# Mutating an antibody Fv against a DUF721 domain

The target was a DUF721 domain-containing protein from an Acidobacteriota bacterium.

Target sequence: MEPLSGVLFSLYRGSPQYGDWVVASLGAAWPGIVGERLAAECRPIRFRQSELVIAARDLGWAEALRGMKPRLLEKLRAATAGAVADLSVVVGGAGGGVP

Starting Fv, numbered sequentially along each chain: VH: QVQLKQSGPGLVQPSQSLSITCTVSGFSLTSYSVHWVRQSPGKGLEWLGVIRKDGKTYYNTPFTSRLSINKDNSKSQVFFKMNSLQSNDTAIYYCARDESEDSNVILYWGQGTLVTVSA VL: DILLTQSPVILSVSPGERVSFSCRASQSIDEVLHWYQQRTNGSPRLLIKYADDSMDGIPSRFSGSGSGTDFTLSINSVESEDIADYYCQQSLLLPFTFGAGTKLELK

Nothing here was measured experimentally; both the structures and the effects on binding were computational predictions.

1. The candidate with VL D30E and VL E31S was predicted to bind more weakly than the parent, the starting Fv. In CDR-L1, D30 had packed against target G35 and R37 and hydrogen-bonded to the backbone of E36, R37 and L38, while E31 had formed salt bridges with target R71 and K75. Glutamate may have overshot the backbone site, and serine could not supply the charge. The candidate had no reliable pose, and the two effects could not be separated.

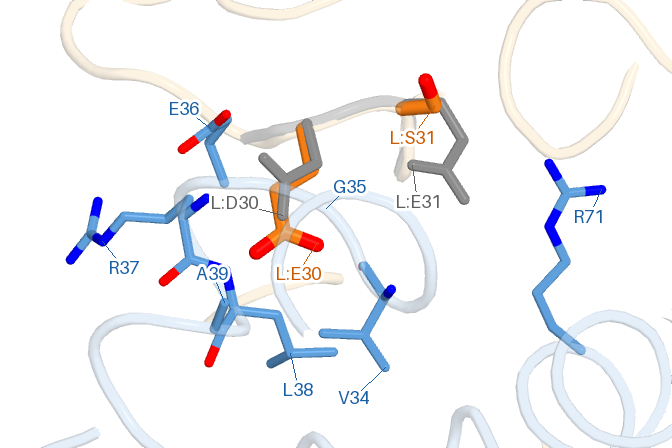
VL D30E and E31S overlaid on the parent's pose near target V34 to A39 and R71, with old side chains gray, new ones orange and target residues blue. Here and below, any dashes link polar atoms that lie close in one sampled model; the description keeps to bonds found in a majority of the models.

2. VL L94K probably made a better binder, according to the prediction, and became the parent. Leucine and lysine at this CDR-L3 position both only grazed target E63. Elsewhere, VL Y50 gained packing against target M68, and VH N104 lost its contacts with G67. A positive charge near E63 may have helped, but no salt bridge appeared, so the contacts did not fully explain the gain.

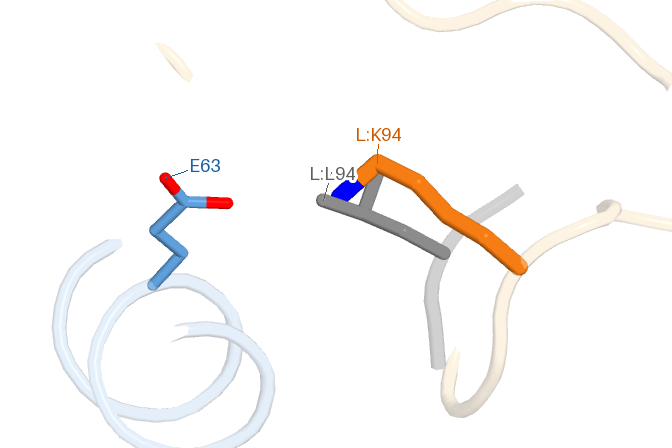
VL L94K beside target E63.

3. With VL D30N, modelled target engagement fell below the parent's. Asparagine hydrogen-bonded to the backbone of target V34 and R37 and still touched G35, but lost the bonds to E36 and L38 and the packing on R37. VL Y50 also left M68. Aspartate had probably been capping a helix end, where exposed backbone NH groups favor a carboxylate over a neutral amide of the same size.

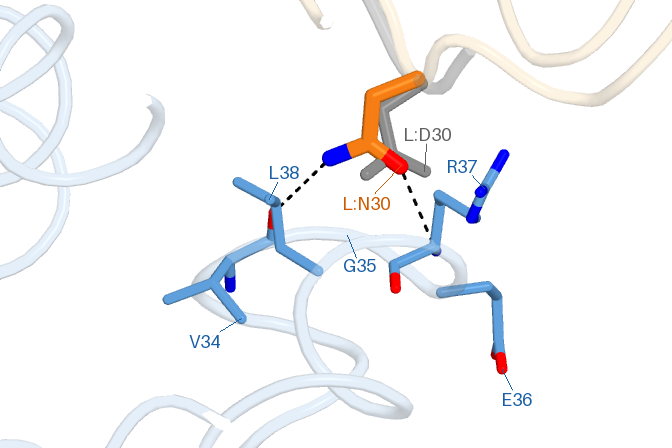
VL D30N with target V34 to L38.

4. The candidate carrying VL S28Y and VL Y50D was a far weaker predicted binder than the parent. S28 had only brushed target R37, whereas Y50, in CDR-L2, had lain against M68 and R71. No dependable pose remained. Aspartate might seem a natural partner for R71, but it removed a ring that could cover methionine and arginine side chains. The added bulk at 28 may also have contributed.

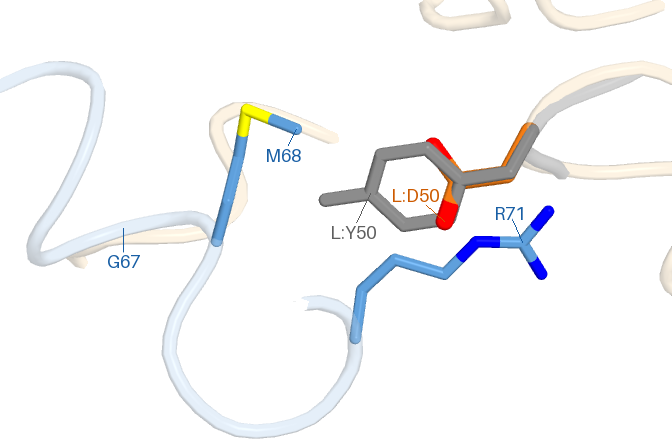
VL Y50D overlaid on the parent's pose, with target G67, M68 and R71.

5. Combining VL S28Y with VL L92F gave what was probably a much worse binder in the calculation, with no convincing pose. L92, in CDR-L3, had nestled against target R37, L38 and W61, and S28 sat at the edge of R37. Two new rings may have crowded this region, although neither mutation could be blamed individually.

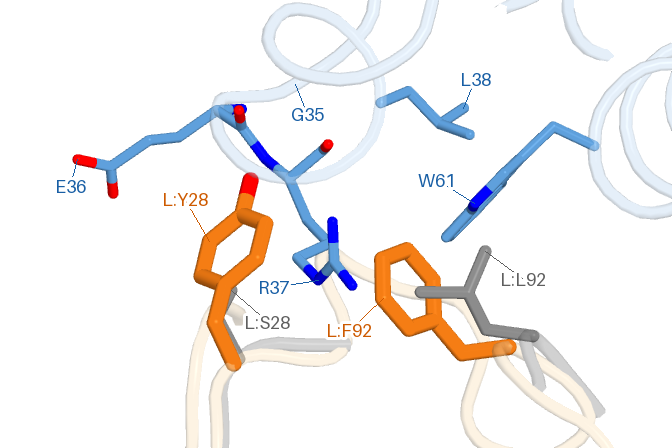
VL L92F and S28Y overlaid on the parent's pose, with target G35 to L38 and W61.

6. The predicted effect of VL S28E with VL D30K was a large drop in engagement, and the complex could not be placed reliably. Glutamate at 28 might have reached target R37, which serine had scarcely touched. Lysine at 30, however, put a hydrogen-bond donor where the E36 to L38 backbone called for an acceptor, and brought a positive charge near R37. That seemed the likelier cause, though it was not tested alone.

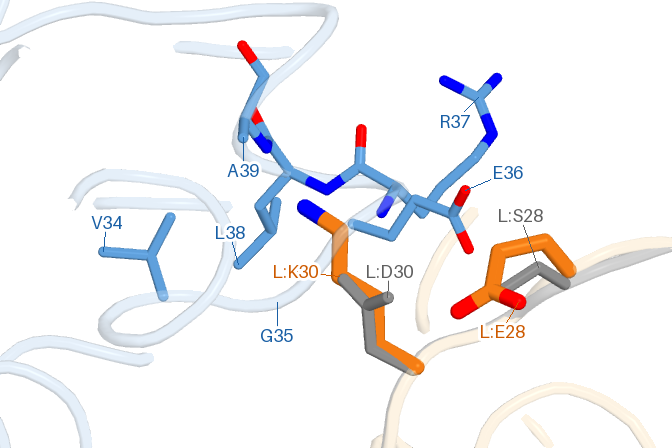
VL D30K and S28E overlaid on the parent's pose, with target V34 to A39.

7. The Fv with VL L92W was expected to bind far more weakly than the parent. Leucine's packing against target R37, L38 and W61 gave way to an uncertain pose. Because this mutation stood alone, it suggested that hydrophobicity was not enough here and that an indole was too large for the space.

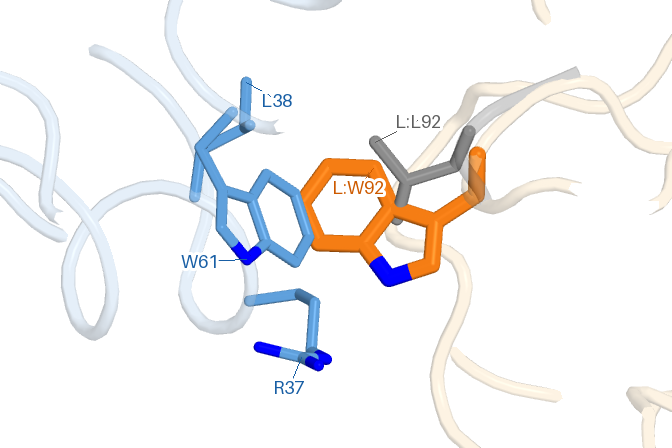
VL L92W overlaid on the parent's pose, with target R37, L38 and W61.

8. VL Y50H was computed to be a much worse binder and had no trustworthy pose. Tyrosine had covered target M68 and R71. Histidine kept a ring, but a smaller and more polar one, which presumably made a poorer surface for those long side chains.

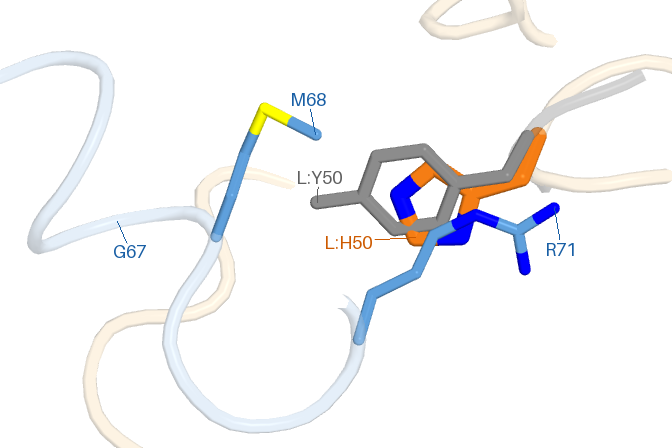
VL Y50H with target G67, M68 and R71.

9. With VL D30T, predicted engagement dropped sharply, and no reliable pose was found. Threonine can cap helices, but its single hydroxyl on a branched side chain probably could not reproduce aspartate's hydrogen bonds to three consecutive target residues, E36 to L38.

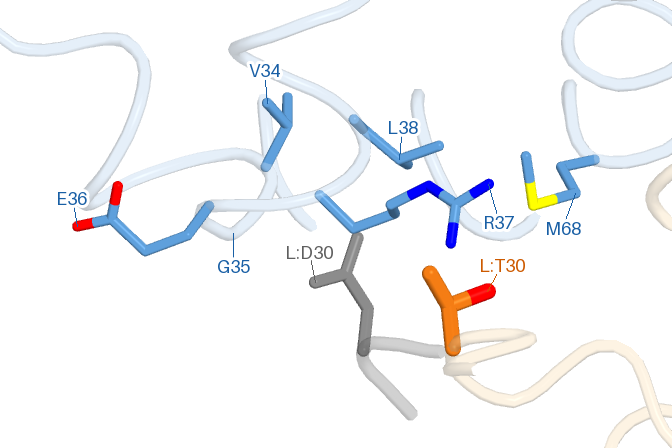
VL D30T with target V34 to L38 and M68.

10. The candidate with VH R52N was comparable to the parent in predicted binding and was not kept. R52, in CDR-H2, had formed a salt bridge with target E63, whereas asparagine made no persistent contact. VH K56 took up a salt bridge with E63 instead, and VL Y50 lost its packing on M68. The neighboring lysine may have compensated for the arginine.

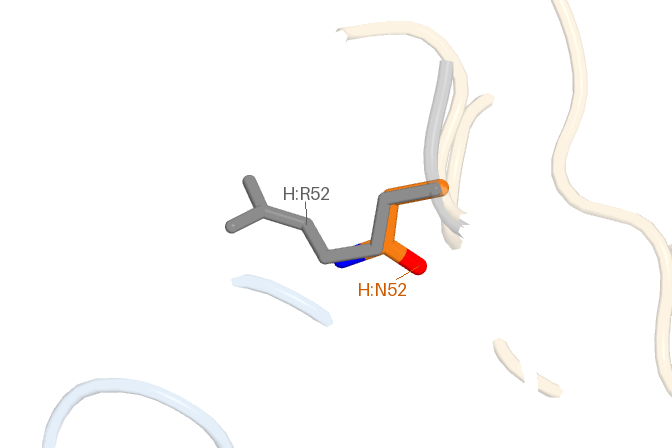
VH R52N, with the parent overlaid on the candidate's pose and no target residue near enough to draw.

11. VH N104D was predicted to be a better binder and became the parent, retaining VL L94K. This CDR-H3 position had lacked a stable contact since candidate 2, and aspartate restored the packing and backbone-to-backbone hydrogen bond with target G67. As that bond used the main chain, the mutation may have acted through loop shape or attraction to the basic residues nearby. The gain came even though VL Y50 left M68 and VL D53 approached the like-charged target E74.

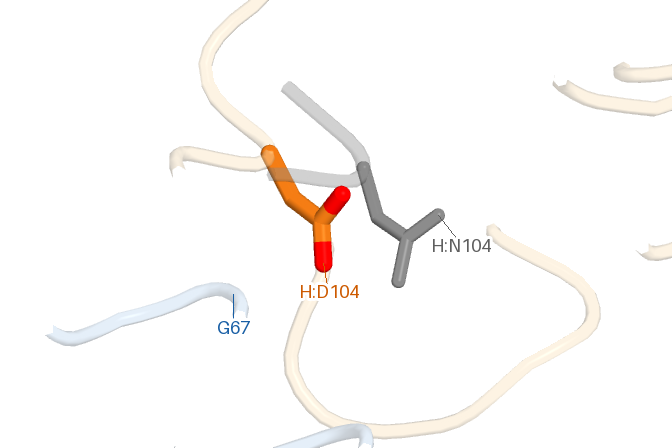
VH N104D with target G67.

12. VH D102Q reduced modelled engagement relative to the parent. Both residues at this CDR-H3 position only skimmed target R66 to P70, and VL L92 actually gained packing on L38, so the contacts did not account for the decline. Losing a negative charge near target R66 and K69 was one possible reason.

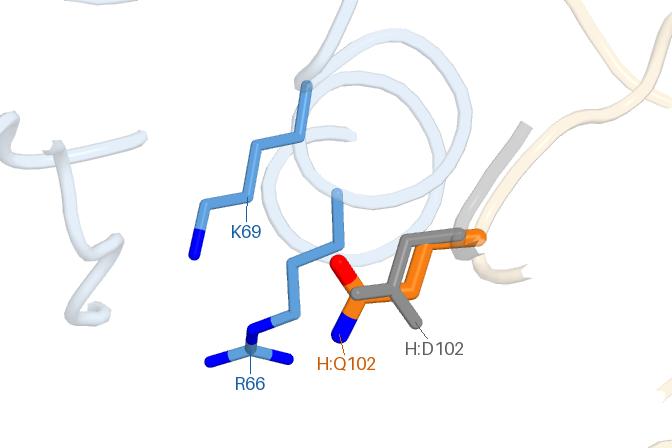
VH D102Q with target R66 and K69.

13. The candidate with VL L93H was a far weaker binder in the prediction, without a well-defined pose. L93 had packed against target W61 alongside L92. A polar imidazole was probably a poor substitute for leucine against that hydrophobic ring.

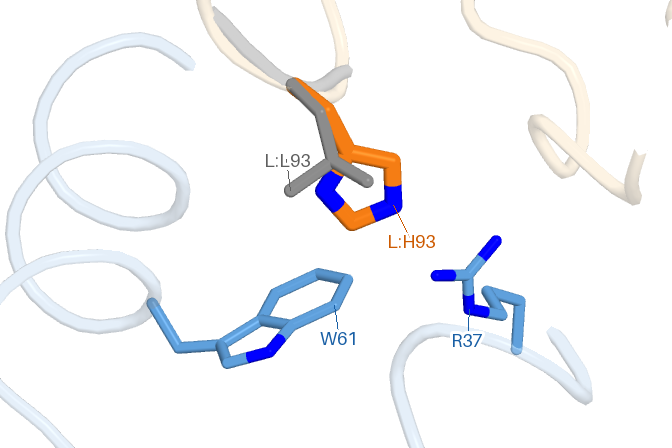
VL L93H overlaid on the parent's pose, with target R37 and W61.

14. VL L92V probably made a much worse binder, with no dependable pose in the modelling. Leucine had rested on target W61 in this parent, and the shorter, beta-branched valine may have failed to reach it. Together with L92W, this pointed to a narrow tolerance for size and shape.

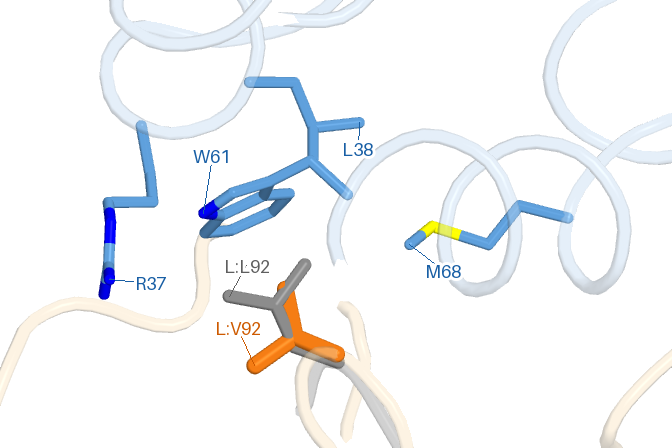
VL L92V with target R37, L38, W61 and M68.

15. Pairing VH E101H with VL L92I lowered predicted engagement. E101, in CDR-H3, had grazed target P70, and histidine made no lasting contact. Isoleucine packed on target R37, L38 and W61, where the parent's leucine had packed only on W61, so broader contact did not guarantee improvement. Either the altered branching or the lost negative charge could have been responsible.

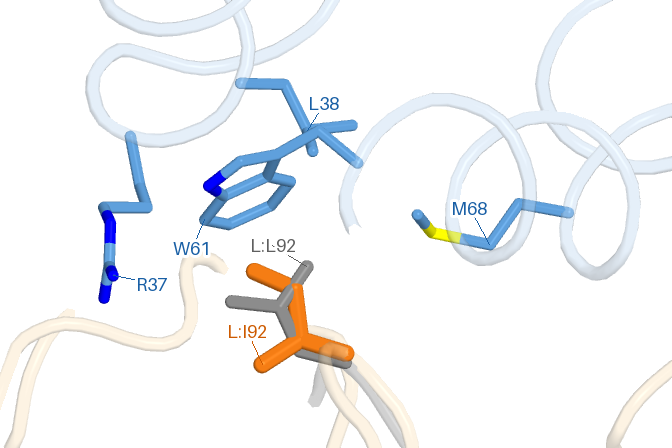
VL L92I with target R37, L38, W61 and M68.

16. The Fv with VL D30M was expected to bind far more weakly than the parent. Methionine packed against target R37 and L38 but made none of aspartate's backbone hydrogen bonds and lost the contact with G35. Nonpolar packing apparently could not make up for leaving those backbone groups without their partner.

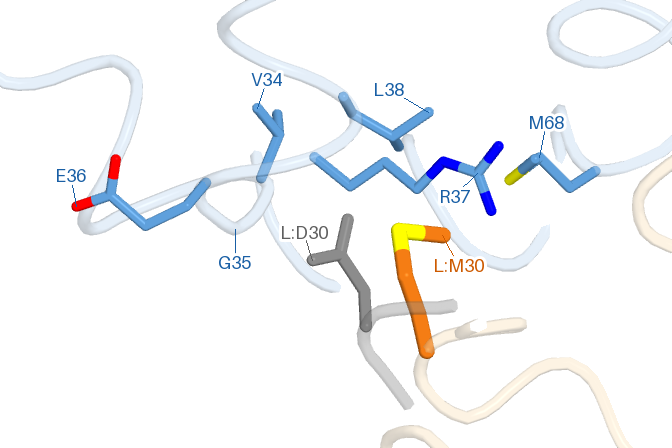
VL D30M with target V34 to L38 and M68.

17. VH D102P was computed to be a much worse binder, and its pose was uncertain. Aspartate had touched target R66 to P70 only lightly. Like glutamine, proline removed the charge, but it also removed a backbone NH and restricted the CDR-H3 conformation, which may explain the larger penalty.

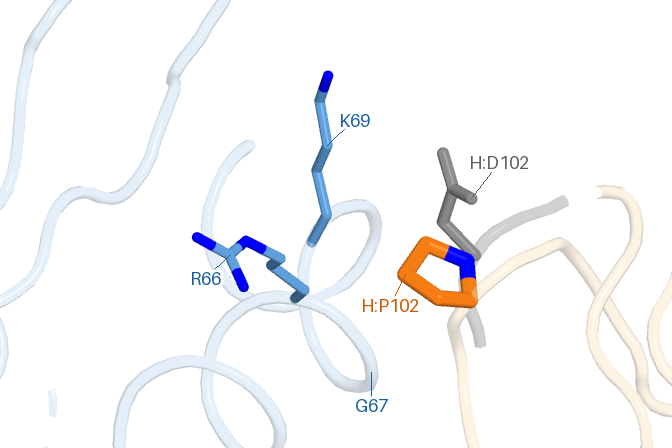
VH D102P overlaid on the parent's pose, with target R66, G67 and K69.

18. VH R52K with VH D98T improved predicted engagement over the parent, and both were kept. Lysine only grazed target E63, giving up arginine's salt bridge, and position 98 in CDR-H3 had no steady contact before or after. Elsewhere, VH D102 gained a backbone-to-backbone hydrogen bond with target K69, and VL L92 gained packing on L38. A subtle resettling of CDR-H3 was plausible, but neither mutation could be credited alone.

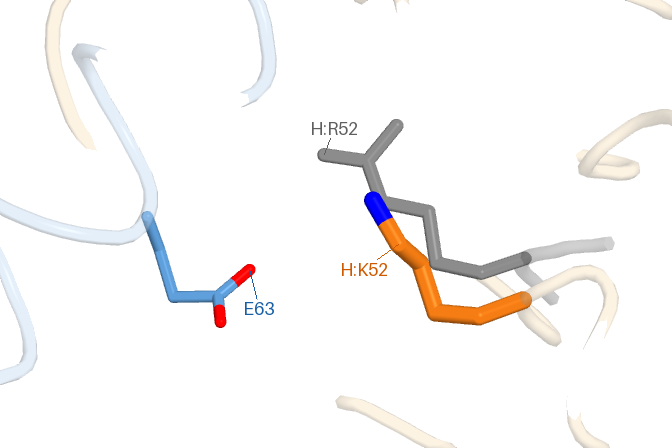
VH R52K with target E63.

Candidate 18 was the best design overall, carrying VL L94K and VH R52K, D98T and N104D. It had a confidently modelled interface and was predicted to bind far better than the starting Fv.

Final sequence: VH: QVQLKQSGPGLVQPSQSLSITCTVSGFSLTSYSVHWVRQSPGKGLEWLGVIKKDGKTYYNTPFTSRLSINKDNSKSQVFFKMNSLQSNDTAIYYCARTESEDSDVILYWGQGTLVTVSA VL: DILLTQSPVILSVSPGERVSFSCRASQSIDEVLHWYQQRTNGSPRLLIKYADDSMDGIPSRFSGSGSGTDFTLSINSVESEDIADYYCQQSLLKPFTFGAGTKLELK

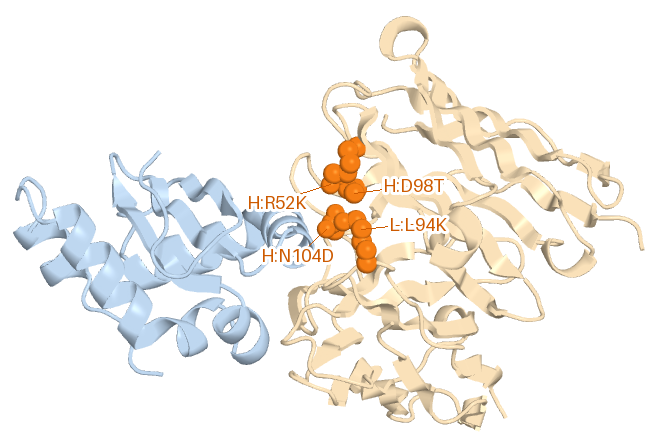
The final complex, with the target pale blue, the Fv pale orange and side chains that differ from the start as orange spheres.

The predictions favored keeping the VL core of the interface intact. The target's E36 to L38 backbone was best served by a short carboxylate at VL D30, and W61 and L38 by the leucine pair at VL 92 and 93. Target R71 favored the ring of VL Y50. The final interface also retained VL E31 against R71 and K75, VL V32 against M68, VL Q27 and S28 against R37, and VH Y58 against E63, although none of these was tested alone.

Predicted gains came from the periphery. The favored CDR-H3 had aspartates at VH 102 and 104, with its backbone bonded to target K69 and G67. Lysine at VL 94 was favored near E63, while the salt bridge from VH 52 appeared dispensable. The predictions argued against neutral or hydrophobic replacements for VL D30, larger or smaller residues at VL 92, histidine at VL 50 or 93, and glutamine or especially proline at VH 102.